Nanobody substitutions against a Lachnospiraceae Ryr domain

A helical glutamate stood out in the binding site of the target, a ryanodine receptor Ryr domain-containing protein from Lachnospiraceae: it hydrogen-bonded to the backbone of consecutive CDR2 residues in the starting nanobody. All structures and binding outcomes here were computed, and none was measured.

Target sequence (possibly one domain of the protein): MVEKETEKLSDNMWKDLEQIAENVHNAWAQERLRQGWRYGSIYDRTDKTHPSLIPYGDLTELEKQVDRETALQVIRSLIRLGYRIEKE

Starting nanobody: QVQLVESGGGSVQAGGSLRLSCAASGNTDILAAMGWFRQGPGKEREGVASILLLGGTTYYTDSVKGRFTISQDNAKNTIYLQMNSLKPEDTAMYFCAGGVSGRMFWDDEDDVNYWGRGTQVTVSS

Modelled complex:
């Protein structure tokens, strides 16, 4: 095996990612609410209802994964642009 | 900017198969999700299948579950839609879609940022 390092996400990194994902959700939800969208159990463009217009903590794991992937894609984009990301 | 180019559409008899491709080019690193929407004659555009590009999680509308498979080749920035057991009701213009947010994953076209021009699929009985 030529893998030089084993990368493990620490509990702190997972907590940080979860907080970023919640912020992603909140920003999306606030903009939808500003545009007149409201919670509804079914997505409906005419009535402007969306089932994910609830607090992040009440989202299913799959819904949270959507927000986690958005956050991770931003991080990946920064790294590919040549940034180095370090936590102090 | 991101450009999406579909290919692989065509005509097929009911029960047949087709494979659609969508190649993404440009600043593709901003995409969190890609997927397929379709619009049949006289119908509204509807989501068909989507994929989260980093983790590979997939989602399908109920009418295509078990028959269609979405997949990706990240080295080529390309997604595919394998369509099996095609039915006349699958006849539609199929559009590739890309989102900078994973929110389009749920077939929410209001969260789509980039559209392809579409490729026609026609299924005859």
């Amino acid at each position: 095996m030529v893998e030089k390092e084993t990368e493990k996400l620490s509990d702190n990194m997972w907590k940080d990612l979860e907080q970023i994902a919640e912020n992603v959700h909140n920003a999306w939800a606030q903009e939808r609410l500003r545009q007149g969208w409201r919670y509804g159990s079914i997505y409906d463009r005419t009535d402007k209802t969306h089932p994910s217009l609830i607090p992040y903590g009440d989202l299913t794991e799959l819904e949270k994964q959507v927000d986690r992937e958005t956050a991770l894609q931003v991080i990946r984009s920064l790294i590919r642009l040549g940034y180095r990301i370090e936590k102090e | 900017q991101v450009q999406l180019v579909e290919s692989g559409g065509g005509s097929v008899q009911a029960g047949g198969s087709l494979r659609l491709s969508c190649a993404a080019s440009g600043n593709t690193d901003i995409l969190a999700a890609m997927g397929w929407f379709r619009q049949g004659p006289g119908k509204e555009r509807e989501g068909v299948a989507s994929i989260l590009l980093l983790g590979g999680t997939t989602y399908y509308t109920d009418s295509v579950k078990g028959r269609f498979t979405i997949s990706q080749d990240n080295a080529k920035n390309t997604i595919y839609l394998q369509m099996n057991s095609l039915k006349p009701e699958d006849t539609a213009m199929y559009f590739c879609a890309g989102g900078v947010s994973g929110r389009m994953f749920w077939d929410d076209e209001d969260d789509v940022n980039y559209w392809g021009r579409g490729t026609q699929v026609t299924v005859s009985s």

That glutamate was target E69. CDR1 lay further along the same helix, by target Q73, R76 and R80. CDR3 covered target L62 and V66, and its acidic stretch reached target R32, Y43 and R45. Numbering runs sequentially along each chain, without an antibody scheme. Substitutions are always in the binder, and each trial was made on the baseline, the best design up to that point.

Trial 1. R103L replaced a CDR3 arginine that hydrogen-bonded to target H25, lay against W28 and formed a salt bridge with D67. Predicted binding was essentially unchanged, and the baseline stayed. Leucine lost the polar bonds but touched target W28 and V66, so nonpolar contact may have made up for them.

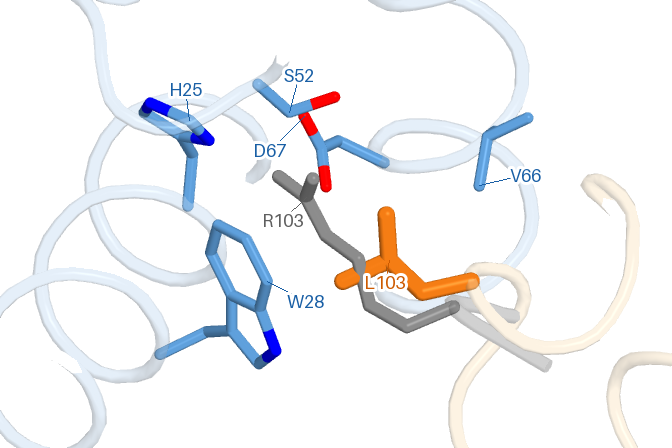
R103L near target H25, W28, V66 and D67, with the old side chain gray, the new one orange and target residues blue. These views use one predicted model apiece and draw its polar contacts as dashes; the text follows the consensus of the predictions, so the two can differ.

Trial 2. L53F+F105L changed a CDR2 leucine that grazed target E69 and a CDR3 phenylalanine resting on target L62 and V66. Computed binding went down, and the pair was dropped. F53 only brushed target Q73, while L105 kept V66 but lost L62. Poorer coverage of that hydrophobic patch may have contributed, though crowding by the new ring was also possible.

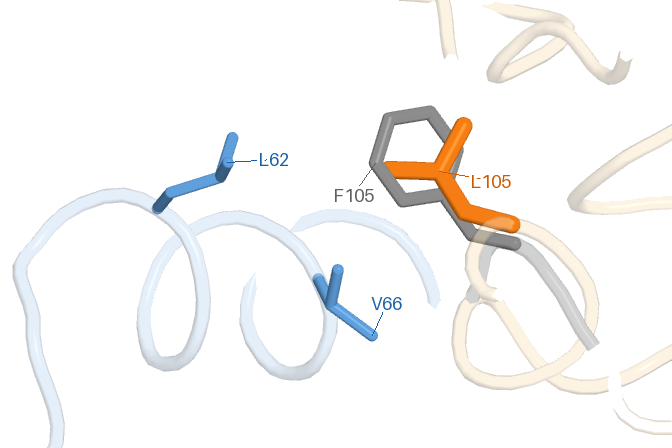
F105L beside target L62 and V66.

Trial 3. L54P+S101P+D111E altered CDR2 and CDR3. L54 touched target L72 and bonded to E69 through its backbone, S101 skimmed target T70, and D111 bonded to target W28 and R32. Predicted binding was greatly reduced, and none was kept. No reliable complex emerged. Proline lacks a backbone NH and restricts loop shape, making either proline a plausible cause.

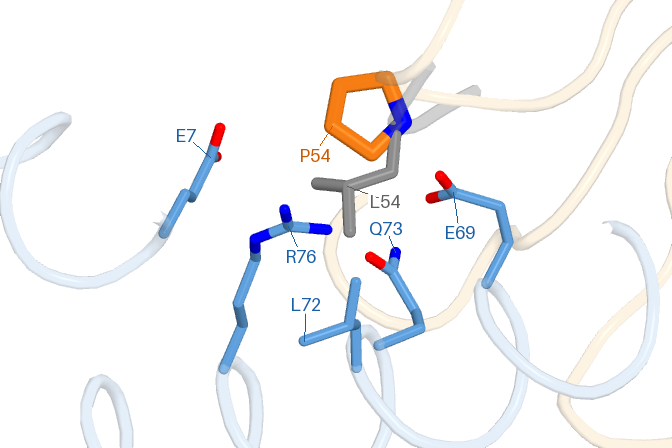
L54P with target E69, L72, Q73 and R76.

Trial 4. D108T removed a CDR3 carboxylate that paired with target R32 and hydrogen-bonded to Y43 and H50. The score was about level, so D108 remained. Threonine only leaned on target Y43, but binder D110 gained backbone hydrogen bonds to target R32 and Y43, perhaps compensating.

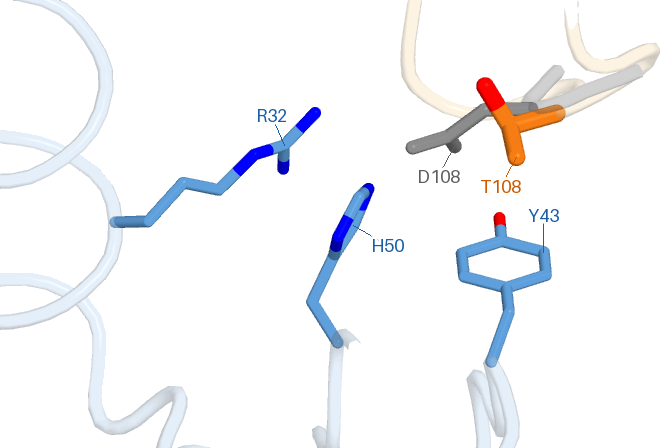
D108T among target R32, Y43 and H50.

Trial 5. D29F+D111E changed two aspartates. D29 in CDR1 formed salt bridges with target R76 and R80, while D111 hydrogen-bonded to target W28 and paired with R32. The design was predicted to bind more tightly and became the baseline. F29 gave up the salt bridges and lay against target S77, R80 and L81, and E111 kept its predecessor's partners. Either added nonpolar contact or the longer acid's reach could have helped.

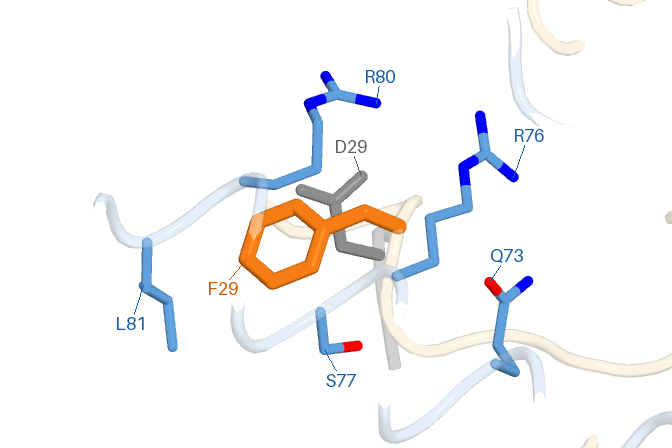
D29F near target R76, S77, R80 and L81.

Trial 6. G55L added a side chain to a CDR2 position whose only contact was a backbone hydrogen bond to target E69. Computed binding went up, and L55 was carried forward. Leucine kept that bond and nestled among target Q65, R68, E69 and L72. Binder L53 also gained a backbone bond to target E69, and binder T57 a hydrogen bond to target Q65. Long polar side chains have nonpolar stems, and covering these along with L72 probably steadied the loop.

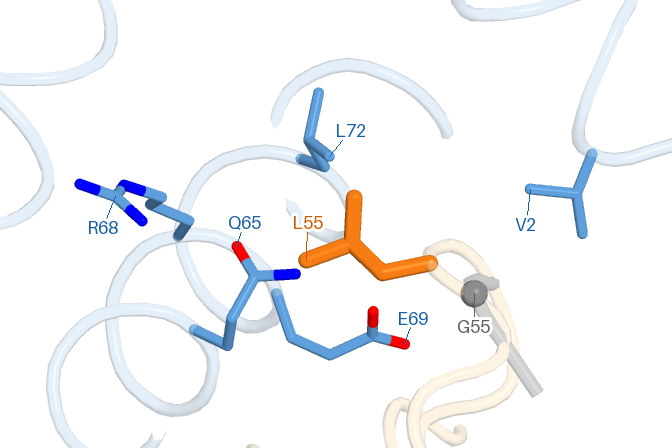
G55L among target Q65, R68, E69 and L72.

Trial 7. L54F+F105K replaced L54, which now touched target E69, L72, Q73 and R76, and F105, which covered target L62 and V66. Predicted binding hardly moved, and the baseline held. F54 kept the same partners, but K105 reached only target V66, and binder W106 lost its contacts. Binder Y59 picked up target L62 and V66, possibly standing in for the missing aromatics.

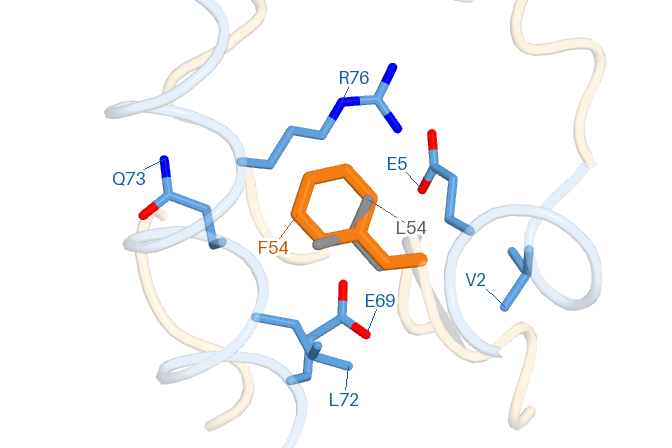
L54F beside target E69, L72, Q73 and R76.

Trial 8. L55R+W106F+D108I changed the leucine among target Q65, R68, E69 and L72, the tryptophan on target L62, E63 and V66, and the aspartate bonded to target R32, Y43 and H50. This design was inferior by the score and was set aside. R55 retained only the backbone bond to target E69, F106 kept its partners, and I108 touched only target Y43. Since trial 4 tolerated losing the acid, lost packing at 55 was the likeliest cause, though it was not isolated.

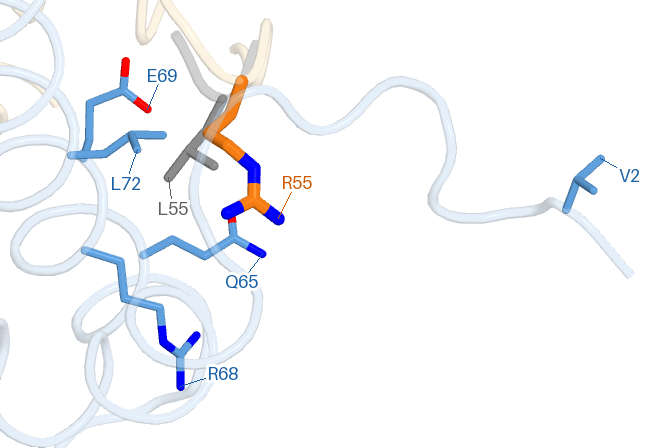
L55R near target Q65, R68, E69 and L72.

Trial 9. A32N+L55P+F105N altered all three CDRs, where A32 touched target Q73, L55 gripped the helix around target E69, and F105 covered target L62 and V66. Computed binding fell steeply, leaving the baseline in place. The binder had no dependable placement. Proline could not donate the backbone bond to target E69, and the asparagines put polar groups at nonpolar contacts, so several explanations fitted.

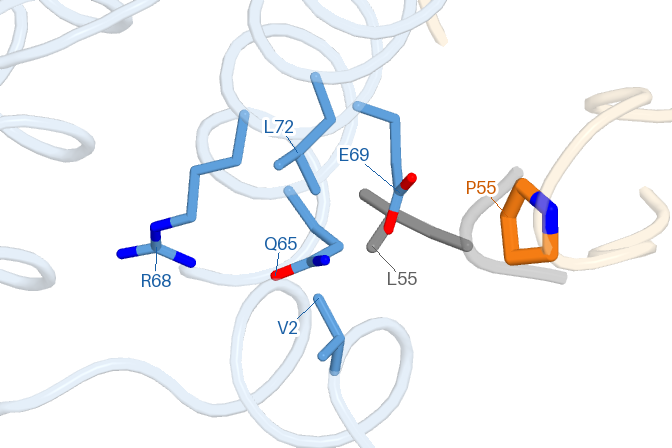
L55P with target Q65, R68, E69 and L72.

Trial 10. F29S+R103L replaced the ring on target S77 and R80 and the arginine contacting target H25, W28, V66 and D67. The variant was predicted to bind more weakly and was not kept. S29 still touched target R80 but left S77, and L103 held only W28 and V66. R103L alone had been neutral on the starting design, which suggested that serine, or the two losses together, carried the cost.

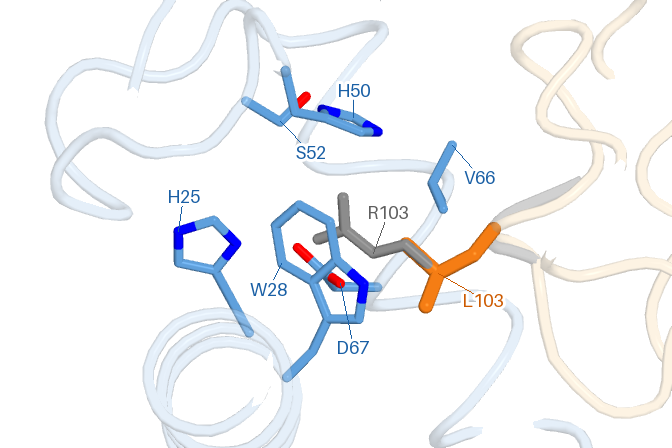
R103L beside target H25, W28, V66 and D67.

Trial 11. I30R+A32D+R103N changed I30 and A32, which respectively grazed and rested on target Q73, and R103, which reached target H25, W28, V66 and D67. Predicted binding was sharply reduced, and all were discarded. The nanobody docked differently: D32 bonded to target Q30 and R34, while R30 and N103 of the binder found no stable partner. New charges in CDR1 and a shorter residue at 103 may together have undermined the original pose.

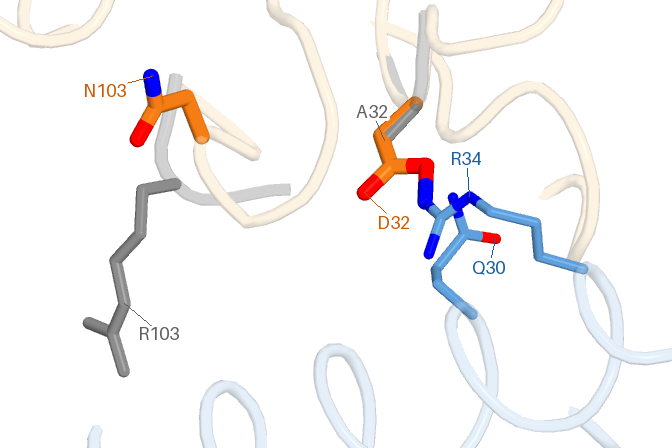
R103N and A32D with target Q30 and R34, the old binder overlaid on the new pose.

Trial 12. L54I+V100R+D108E altered L54, against target E69, L72, Q73 and R76; V100, which had no stable contact; and D108, bonded to target R32, Y43 and H50. The result was superior by the score, and all three entered the baseline. I54 added target T6, R100 brushed Q73, and E108 lay against Y43 and H50, hydrogen-bonding to the latter. Binder D110 took over the salt bridge to target R32. Broader packing may have helped, but no substitution could be credited individually.

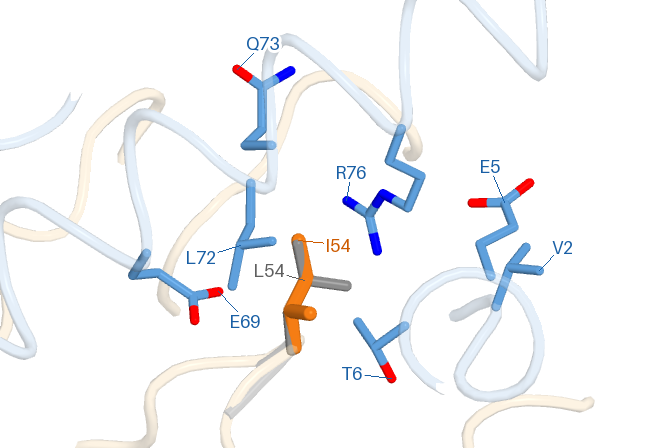
L54I among target T6, E69, L72, Q73 and R76.

Trial 13. D110G removed the CDR3 side chain that paired with target R32 and hydrogen-bonded to Y43. Computed binding stayed about the same, and D110 was retained. Glycine made no lasting contact, and binder E111 lost its hydrogen bond to target W28. E111 still paired with target R32, which may have made a second acid dispensable.

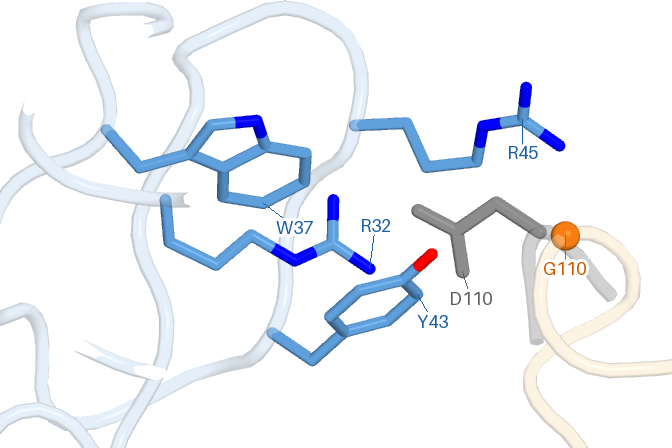
D110G near target R32, Y43 and R45.

Trial 14. L31I+L55N+E108P changed L31, whose backbone bonded to target R76; L55, against target Q65, R68, E69 and L72; and E108, on target Y43 and H50. The design was predicted to bind far more weakly and went no further. With no trustworthy pose, new contacts could not be read. A polar residue at 55 and a proline in CDR3 were both reasonable suspects.

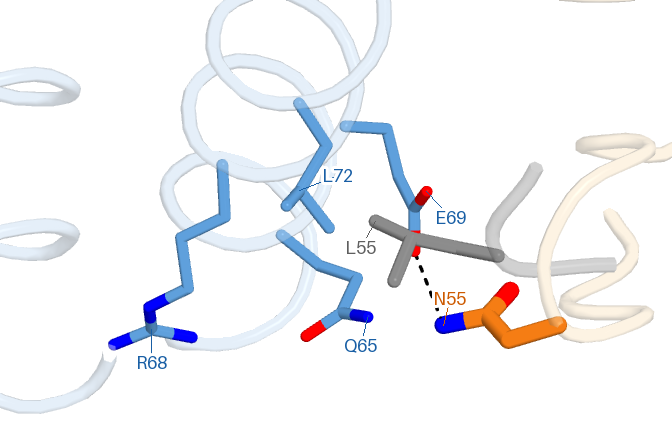
L55N with target Q65, R68, E69 and L72.

Trial 15. L52G+L53V+D110R replaced L52, on target Q65 and E69; L53, backbone-bonded to E69; and D110, bonded to target R32 and Y43. Predicted binding was reduced, so the baseline stood. V53 kept its bond, but G52 hardly reached target E69, and binder I54 and L55 each lost some packing. R110 touched target W37 and bonded to Q35, but put its positive charge near R32. A looser CDR2, repulsion or both could have been responsible.

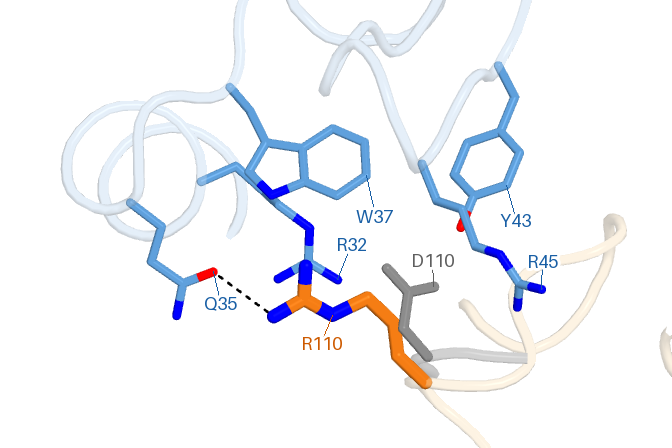
D110R beside target R32, Q35 and W37.

Trial 16. F29D restored the original aspartate in place of the ring lying on target S77, R80 and L81. Predicted binding was about unchanged, and F29 stayed. D29 traded the packing on target S77 and L81 for a salt bridge with R80. Either chemistry apparently suited this spot, which cautioned against crediting phenylalanine alone for trial 5.

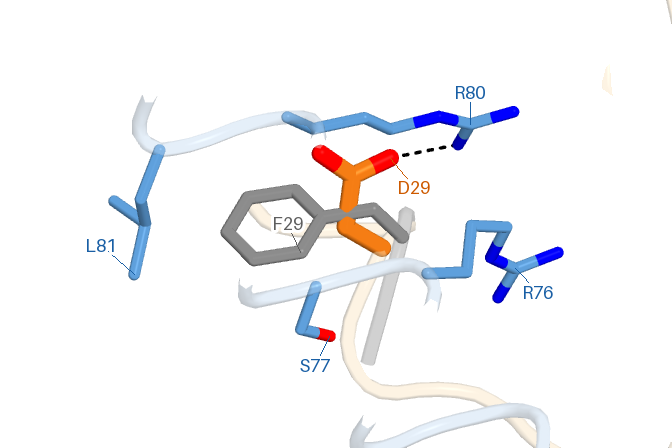
F29D near target R76, S77, R80 and L81.

Trial 17. W106Y+D107G changed the CDR3 tryptophan on target L62, E63 and V66 and its neighbor, which had no regular target contact. The design scored about the same and was not adopted. Y106 kept target L62 and E63 but lost V66, and G107 remained out of contact. A smaller ring seemed sufficient, perhaps because binder F105 still covered target V66.

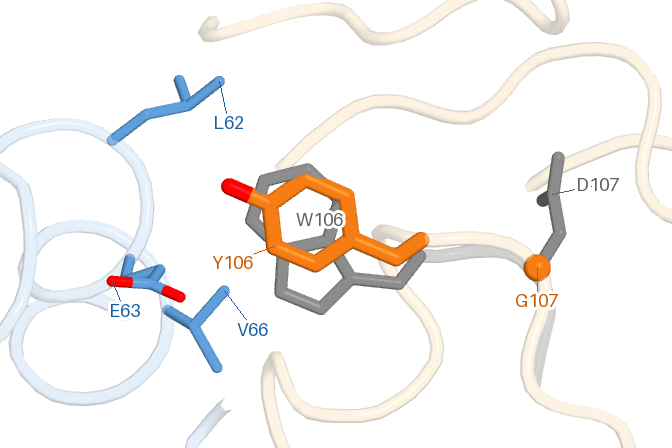
W106Y and D107G with target L62, E63 and V66.

Trial 18. F29V+L52D+R100E replaced F29, on target S77, R80 and L81; L52, on target Q65 and E69; and R100, which grazed target Q73. Computed binding dropped markedly, and the baseline was kept. The prediction yielded no convincing complex. An aspartate at 52 would have faced the like charge of target E69, a plausible cause that could not be separated from the other changes.

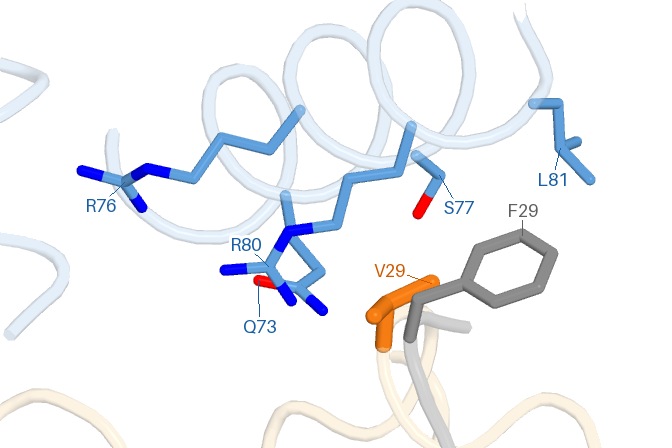
F29V with target S77, R80 and L81.

Trial 19. L52V shortened the CDR2 side chain lying against target Q65 and E69. This variant was far inferior by the score, and L52 was retained. Valine touched only target E69, and binder T57 lost its hydrogen bond to target Q65, although binder S101 gained one to target T70. These modest shifts did not explain so large a drop. Glycine had cost less in trial 15, albeit with other substitutions, so valine's branching near the backbone may have mattered beyond its size.

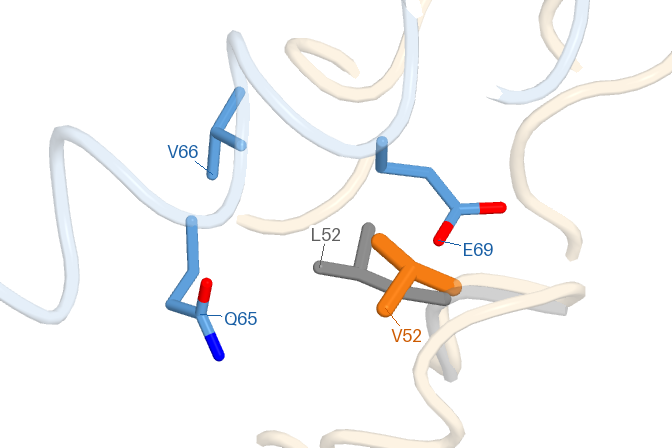
L52V beside target Q65, V66 and E69.

The best design came from trial 12 and carried D29F+L54I+G55L+V100R+D108E+D111E. It was predicted to bind far more tightly than the starting nanobody, with a confidently modelled interface.

Final nanobody: QVQLVESGGGSVQAGGSLRLSCAASGNTFILAAMGWFRQGPGKEREGVASILLILGTTYYTDSVKGRFTISQDNAKNTIYLQMNSLKPEDTAMYFCAGGRSGRMFWDEEDEVNYWGRGTQVTVSS

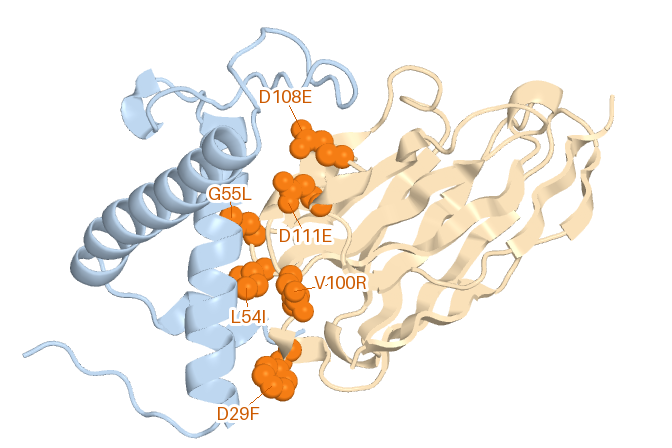
The final complex, with the target pale blue, the binder pale orange and side chains differing from the start as orange spheres.

The predictions favored, above all, a hydrophobic CDR2 against the target helix from Q65 to R76, with the backbone of binder positions 53 to 55 hydrogen-bonded to target E69. Single substitutions supported leucine at 55 over glycine and leucine at 52 over valine. Position 54 accommodated leucine, isoleucine or phenylalanine.

Elsewhere the predictions allowed more choice. Binder position 29 accepted either an aromatic ring or an acid facing target R80, and 103 accepted arginine or leucine against target W28. Target L62 and V66 were covered by aromatics, usually at binder 105 and 106. Target R32 suited an acidic partner, supplied by binder D110 and E111, although the acid at 108 or 110 could be removed singly with little predicted change.

Apart from valine at 52, the features to avoid came from combined substitutions and were therefore less certain. The predictions disfavored prolines in the contacting loops, polar or charged residues at 55, glycine or aspartate at 52, polar replacements for binder A32, and a positive charge beside target R32.